Designing a minibinder against UPF0102 protein INP51_05890

A tryptophan sits in a loop of the target, UPF0102 protein INP51_05890 from Lachnospiraceae, with charged residues close by on both sides. Helices 2 and 3 of a 65-residue minibinder are modelled against this loop and a neighboring target helix.

Target sequence: MEAACVNNTQKGRAQEERACNYLRGKGYEILNRNFYSRFGEIDIIARQQETIVFIEVKYRENTSAIIPEEAVDYKKRKRIIKTADYYRLKNRIWDDIPCRFDVISMAQEKIIHHANAFGYDGKNLD

Starting binder: MKVSKKEFREELKKFREQVKGISPIAERKFDVLLEMSGDFTEDEERERMLKMLKESLEEYIKKLQ

In silico complex, binder last:
């Protein structure tokens, strides 16, 4: 069940586009959007210099100026990791090319980019 | 030459052995591929995947040396 698309598909696509524009403004190259596998979906795949970045976009509908930090739950993280493994296999990407997992949280006009939000084991990097 | 589903899985296991102890991430990639190996239903699809994997794995291993 895809949280980003289930209840507000038009809003979800607009928020993904905002996330992509944010990333482009930071010098990222967008490689794929909504990359699917049998395990799940990755919202945005981008490149920052030589690093491949797998990005989950979270949008919150509240009207508060405060943007709460939202974590992708452990089960969702594992599905993203498996889907990223498939992407890397399809695109000849091995451990010699750096990869990471980011989360972009958005509420109204605010965007918070959580770089290196979790590692390949699905746990916070520590 | 055509590659059966059984041969496909066996070759994937051989690739996994080549990275065992070198890269847990590479091992996981082959585990994922083994889990979805049944999705490669066409002989040519399996053959293309094996060819690509062999070539890219050889390049990767050379970089580690």
């Amino acid at each position: 069940m895809e949280a980003a698309c289930v209840n507000n598909t038009q809003k979800g696509r607009a928020q993904e586009e905002r996330a992509c524009n944010y990333l482009r403004g930071k010098g990222y190259e967008i490689l794929n959007r909504n990359f699917y596998s049998r395990f799940g979906e990755i919202d945005i795949i981008a490149r920052q210099q030589e690093t491949i970045v797998f990005i989950e976009v979270k949008y919150r509908e509240n009207t508060s100026a405060i943007i709460p930090e939202e974590a992708v739950d452990y089960k969702k993280r594992k599905r993203i990791i498996k889907t990223a493994d498939y992407y890397r296999l399809k695109n000849r990407i091995w451990d010699d090319i750096p990869c990471r997992f980011d989360v972009i949280s958005m509420a109204q006009e605010k965007i918070i980019h959580h770089a290196n939000a979790f590692g390949y084991d699905g746990k916070n990097l520590d | 030459m055509k590659v059966s589903k059984k041969e496909f899985r066996e070759e994937l296991k051989k690739f996994r052995e080549q990275v065992k102890g070198i890269s847990p991430i590479a091992e996981r990639k082959f585990d994922v591929l083994l889990e979805m190996s049944g999705d490669f239903t066409e002989d040519e699809e399996r053959e293309r995947m094996l060819k690509m994997l062999k070539e890219s794995l050889e390049e990767y291993i050379k970089k580690l040396q």

All structures and binding outcomes here are computed, not measured. Each candidate carries mutations to the binder and is compared with the parent sequence, the best design so far.

1. Problem: May I ask whether V32I is bad news for predicted binding? Solution: Yes, it's bad news. Val32, on the binder's helix 2, rests against target Phe39, Lys82 and Asp85. With isoleucine, the binder cannot be placed reliably, so the extra carbon may be awkward in these surroundings.

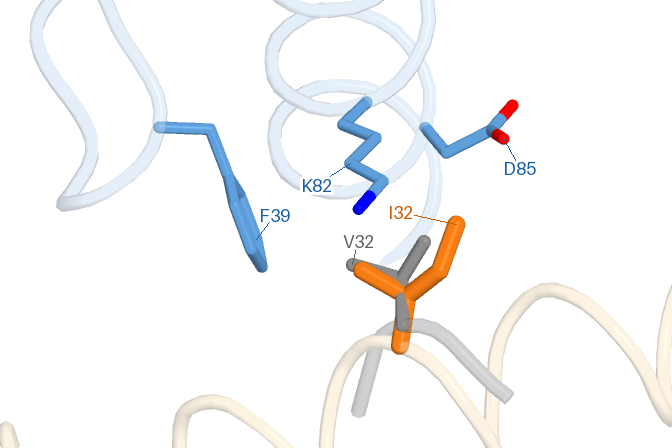
V32I, with the old side chain in gray, the new one in orange, and target Phe39, Lys82 and Asp85 in blue. Dashes in these pictures mark polar contacts in a single prediction; the text goes by what most predictions agree on, which may be fewer bonds.

2. Problem: Would L33D count as an affinity-maturing mutation? Solution: No, it erodes predicted affinity. The binder's Leu33, on helix 2, meets target Leu89, and the candidate has no dependable binding mode. Burying a charge against a hydrophobic side chain is probably costly.

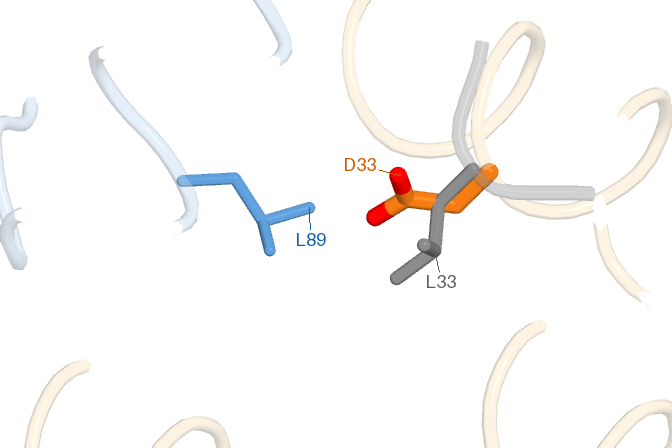
L33D, overlaid on the parent's pose beside target Leu89.

3. Problem: Is there any binding benefit from L33F, E35R and L57F? Solution: None; they are a predicted liability. The binder's two leucines touch target Leu89 and Trp94, while its Glu35 pairs with target Lys82. Bulkier rings or repulsion between positive charges could be responsible, but the modelled complex is too uncertain to say.

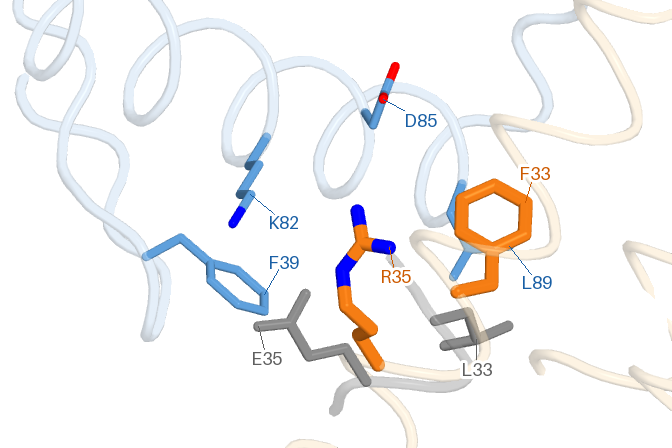
E35R and L33F near target Phe39, Lys82, Asp85 and Leu89.

4. Problem: Is predicted binding better after I25M, or not? Solution: Better, yes. On the binder's helix 2, methionine keeps isoleucine's contact with target Asp95 and adds target Tyr120, plausibly through its longer, flexible chain. Binder Phe30 and Leu33 also pick up target Leu89 and Tyr86, respectively. This candidate becomes the parent sequence.

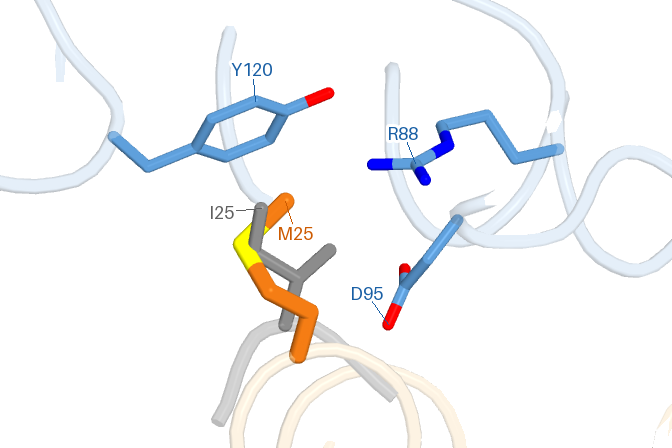
I25M with target Arg88, Asp95 and Tyr120.

5. Problem: Is S56A bad news for modelled binding? Solution: Yes, it is. Ser56, on the binder's helix 3, lies against target Arg92 and Trp94 and hydrogen-bonds to the latter. Alanine keeps the packing but lacks the hydroxyl, and binder Leu57 loses touch with the tryptophan. Either loss may contribute.

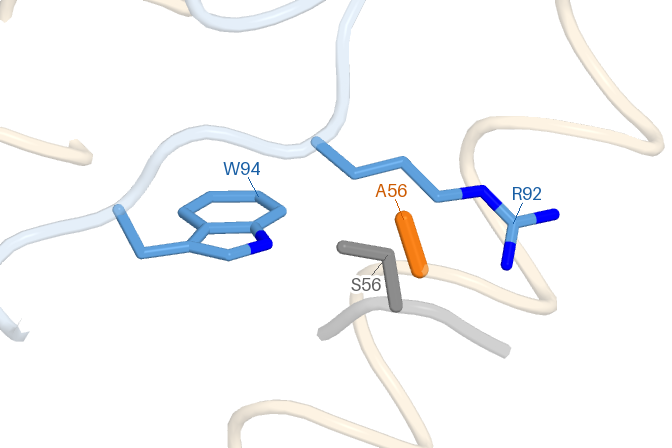
S56A beside target Arg92 and Trp94.

6. Problem: Would V32I mature affinity now that the binder has Met25? Solution: No, computed affinity falls. Isoleucine retains target Phe39 and Lys82 but loses Asp85, and binder Leu53 parts from target Leu89. The larger side chain may shift how the helices sit.

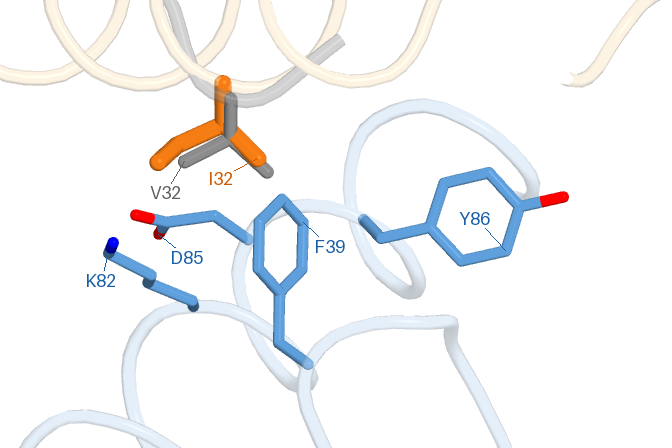
V32I among target Phe39, Lys82, Asp85 and Tyr86.

7. Problem: Does any binding benefit come from K29Q, E35Y and Y60K? Solution: None; they are a large predicted liability, and no trustworthy complex emerges. In the parent sequence, Lys29 spans target Asp85, Arg88 and Leu89, Glu35 pairs with target Lys82, and Tyr60 holds target Trp94 and Asp95. Disturbing all these places together may be too much.

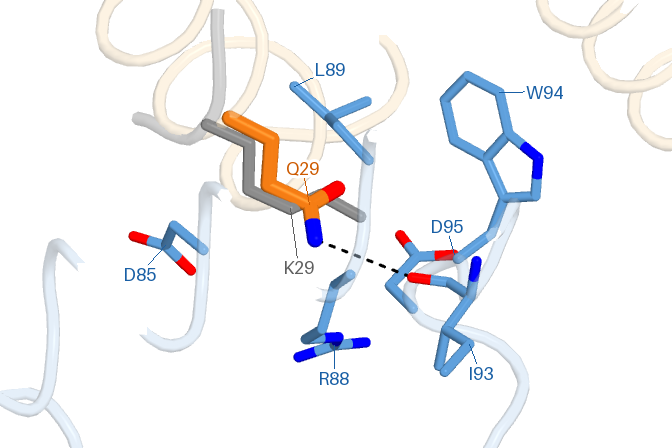
K29Q near target Asp85, Arg88, Leu89 and Ile93.

8. Problem: Is binding better after M25I, K29Q and S56G, or not? Solution: Not better; the prediction is about unchanged. Isoleucine gives up target Tyr120, and glycine only grazes target Arg92 and Trp94. Glutamine keeps the hydrogen bond to target Ile93's backbone while removing a positive charge beside target Arg88, which may offset those losses. The parent sequence stays.

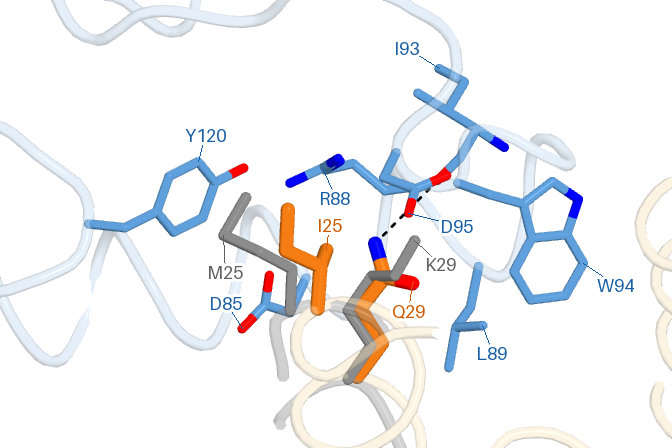
K29Q and M25I with target Arg88, Ile93, Asp95 and Tyr120.

9. Problem: May I ask whether S23M, A26L and V32M are bad news for binding? Solution: Yes, very bad news in the prediction. The binder's loop residue Ser23 hydrogen-bonds to target Asp95, its Ala26 sits against target Trp94, and its Val32 touches target Phe39. Every replacement is larger, so crowding is plausible, although there is no reliable pose to confirm it.

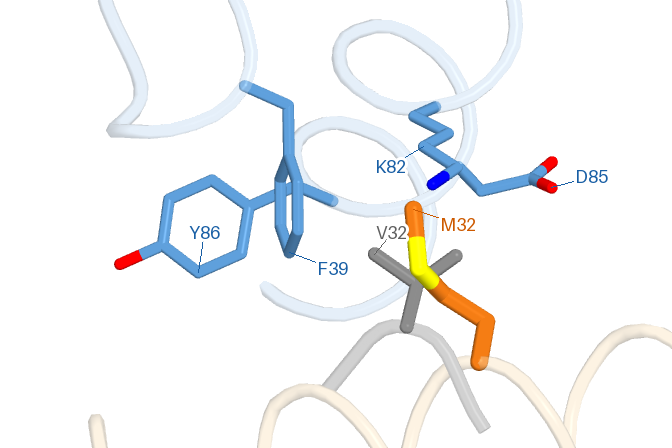
V32M among target Phe39, Lys82, Asp85 and Tyr86.

10. Problem: Would M52Q, L53F and Y60G, all on helix 3, be considered affinity-maturing? Solution: No, they erode expected affinity. Glutamine scarcely reaches target Lys90 and Arg92, where methionine packs, while phenylalanine keeps target Leu89. Glycine loses tyrosine's hydrogen bond to target Asp95 and most of its contact with Trp94. The helix probably has less grip.

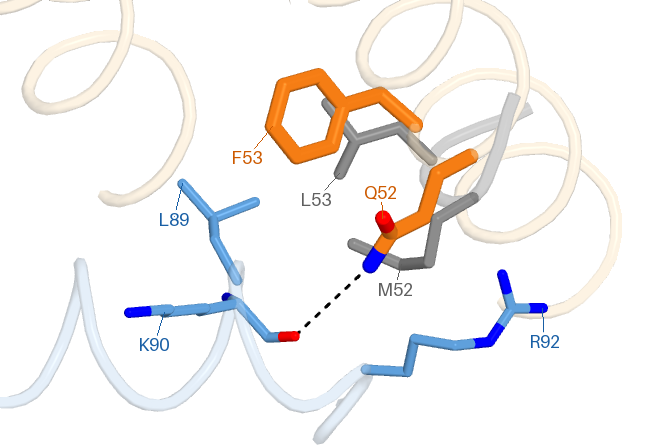
M52Q and L53F beside target Leu89, Lys90 and Arg92.

11. Problem: Is there any binding benefit from R28K, E35V and M52E? Solution: Yes, a predicted benefit. Binder Glu52 forms a salt bridge with target Arg92, which methionine cannot do. Binder Val35 keeps target Phe39 but gives up the bridge to Lys82, and binder Lys28 loses arginine's steady contacts, including a bridge to target Asp85 and a close approach to the like-charged Arg88. The new pairing and reduced repulsion may outweigh the losses, though no single mutation can be credited. All three enter the parent sequence.

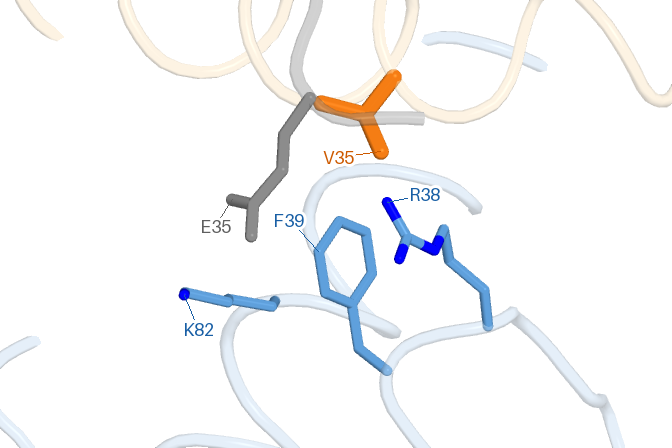
E35V near target Arg38, Phe39 and Lys82.

12. Problem: Is modelled binding better after K14F, G21R and K28R, or not? Solution: No, it's worse. Binder positions 14, on helix 1, and 21, in a loop, make no lasting target contact before or after. Binder Arg28 regains its bridge to target Asp85, while binder Tyr60 loses its hydrogen bond to target Asp95. These contacts leave the cause unclear.

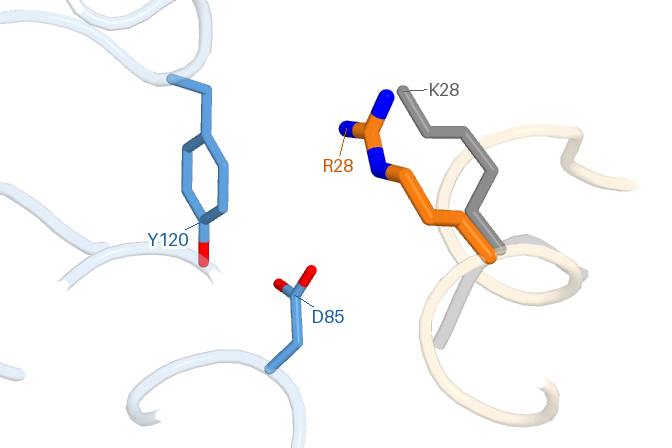
K28R with target Asp85 and Tyr120.

13. Problem: Are L33P, F40M and Y60A bad news for binding? Solution: Yes, predicted binding is far worse, with no credible placement. Binder Leu33 and the loop residue Phe40 both cover target Tyr86, and binder Tyr60 engages the target's tryptophan loop. Proline likely distorts helix 2, while the other mutations remove aromatic surfaces.

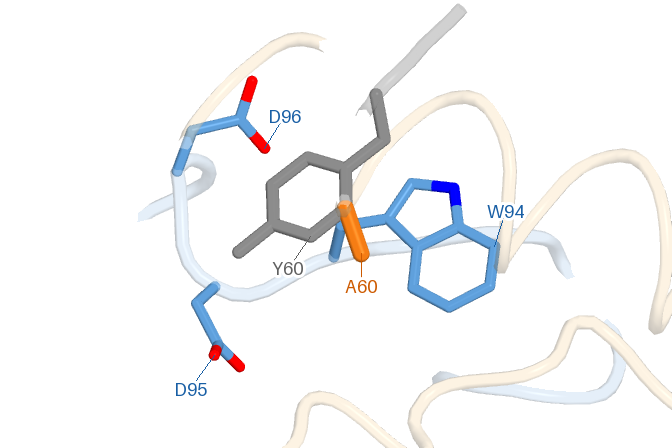
Y60A, overlaid on the parent's pose near target Trp94, Asp95 and Asp96.

14. Problem: Would K29R, F30L and L57I mature affinity? Solution: No, they sharply erode predicted affinity, leaving the pose uncertain. Binder Phe30 and Leu57 both touch target Trp94, and binder Lys29 lies near target Arg88. Each swap preserves chemical class, which suggests that shape matters here too.

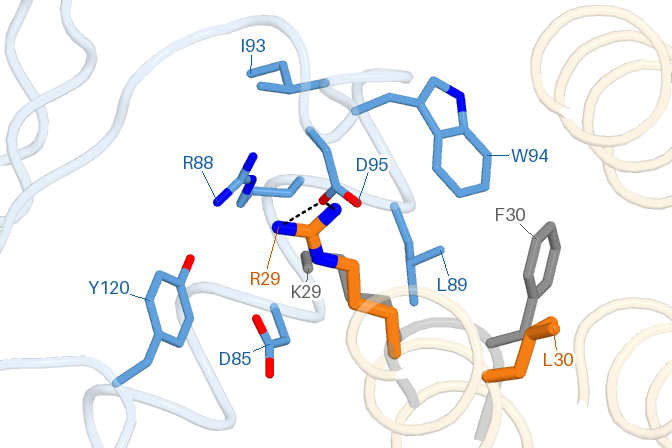
K29R and F30L near target Asp85, Arg88, Leu89 and Trp94.

15. Problem: Do K29M, V35E and S56A bring any binding benefit? Solution: Neither benefit nor harm is predicted. Methionine gives up lysine's salt bridge to target Asp95, but reaches Trp94 and carries no charge to repel Arg88. Glutamate restores the bridge to target Lys82, while alanine loses serine's hold on target Trp94. Gains and losses seem to cancel, and the parent sequence stays.

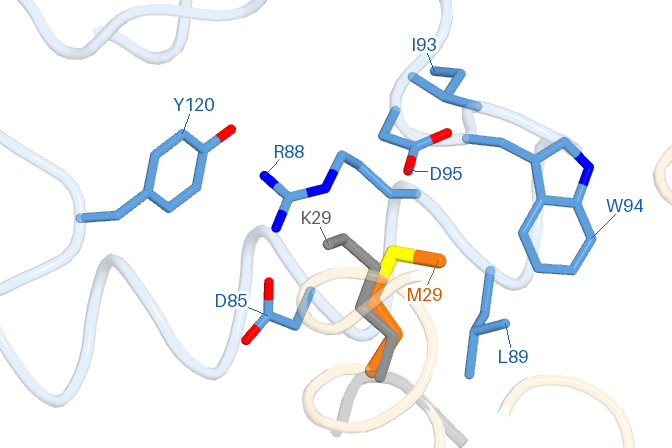
K29M with target Asp85, Arg88, Trp94 and Asp95.

16. Problem: Is binding better after L57I alone, or not? Solution: It is predicted to be worse. Both side chains touch target Trp94, but binder Tyr60 loses its hydrogen bond to target Asp95. Isoleucine branches nearer the backbone and may nudge this end of helix 3.

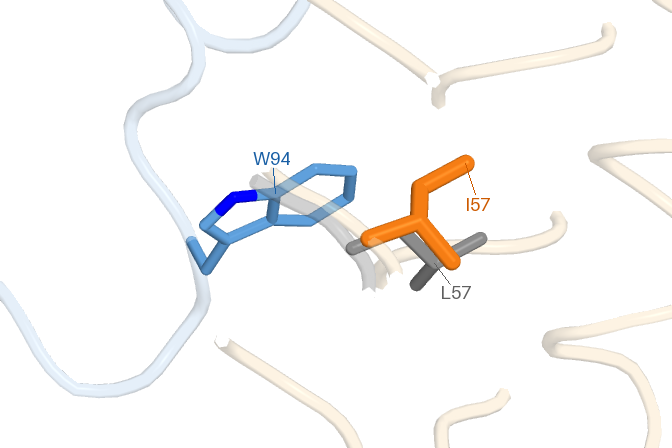
L57I beside target Trp94.

17. Problem: May I ask whether V32I is bad news in the present parent sequence? Solution: No, it is neither good nor bad for predicted binding. Isoleucine keeps target Phe39 and Tyr86 and trades Asp85 for Lys82. Its effect apparently depends on the rest of the binder, and valine is retained.

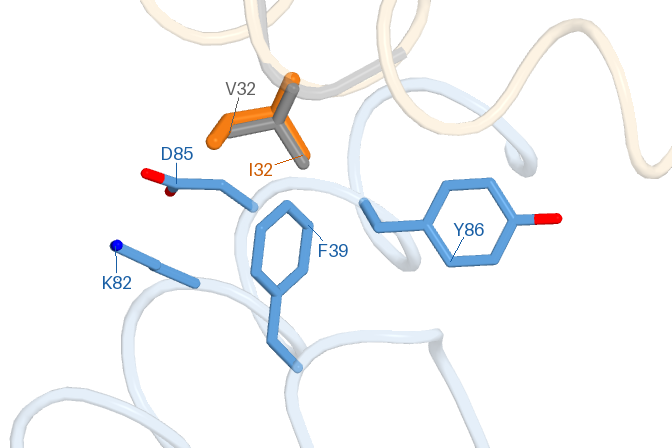
V32I with target Phe39, Lys82, Asp85 and Tyr86.

18. Problem: Would K29W be considered an affinity-maturing mutation? Solution: Yes, it matures predicted affinity. Tryptophan keeps lysine's packing against target Asp85, Arg88 and Leu89, extends to Trp94 and Asp95, and hydrogen-bonds to Asp85. The salt bridge to target Asp95 goes, but so does the like charge beside Arg88. A broad, neutral ring seems to suit this partly hydrophobic, partly charged surface, and the mutation is kept.

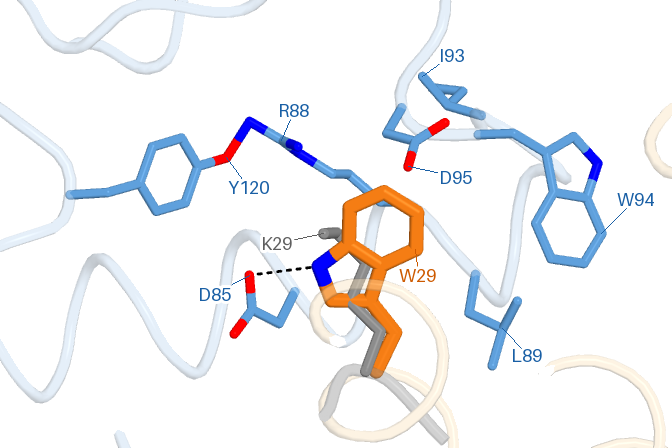
K29W among target Asp85, Arg88, Leu89, Trp94 and Asp95.

The best design carries I25M, R28K, K29W, E35V and M52E. It is predicted to bind far better than the starting binder, and its interface is modelled with confidence.

Final binder: MKVSKKEFREELKKFREQVKGISPMAEKWFDVLLVMSGDFTEDEERERMLKELKESLEEYIKKLQ

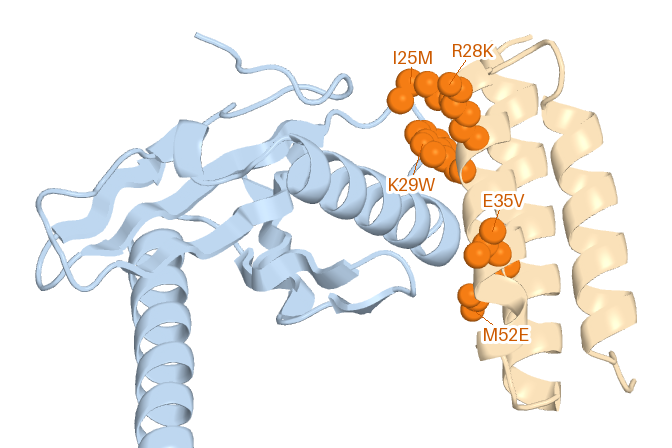
The whole final complex, with the target in pale blue, the binder in pale orange and the mutated side chains as orange spheres.

The predictions favor a binder that surrounds target Trp94 and Leu89, using a small Ala26, aromatic Trp29 and Phe30, and leucines at 33, 53 and 57. Binder Val32, Val35, Met36 and Phe40 cover the patch around target Phe39 and Tyr86. Methionine is favored over isoleucine at binder position 25, although it has no steady target contact in the final model.

Polar side chains complete the modelled interface. Binder Ser56 hydrogen-bonds to target Trp94, binder Ser23 and Tyr60 do so to target Asp95, and binder Asp39, Glu52 and Lys63 pair with target Arg38, Arg92 and Asp96, respectively.

In the binder, the predictions argue against aspartate at 33, isoleucine at 57 and a lone change to alanine at 56, and enlarging Val32 never helps. Proline in helix 2, extra bulk at 26 and removal of Tyr60 also look risky, though each appears only alongside other mutations.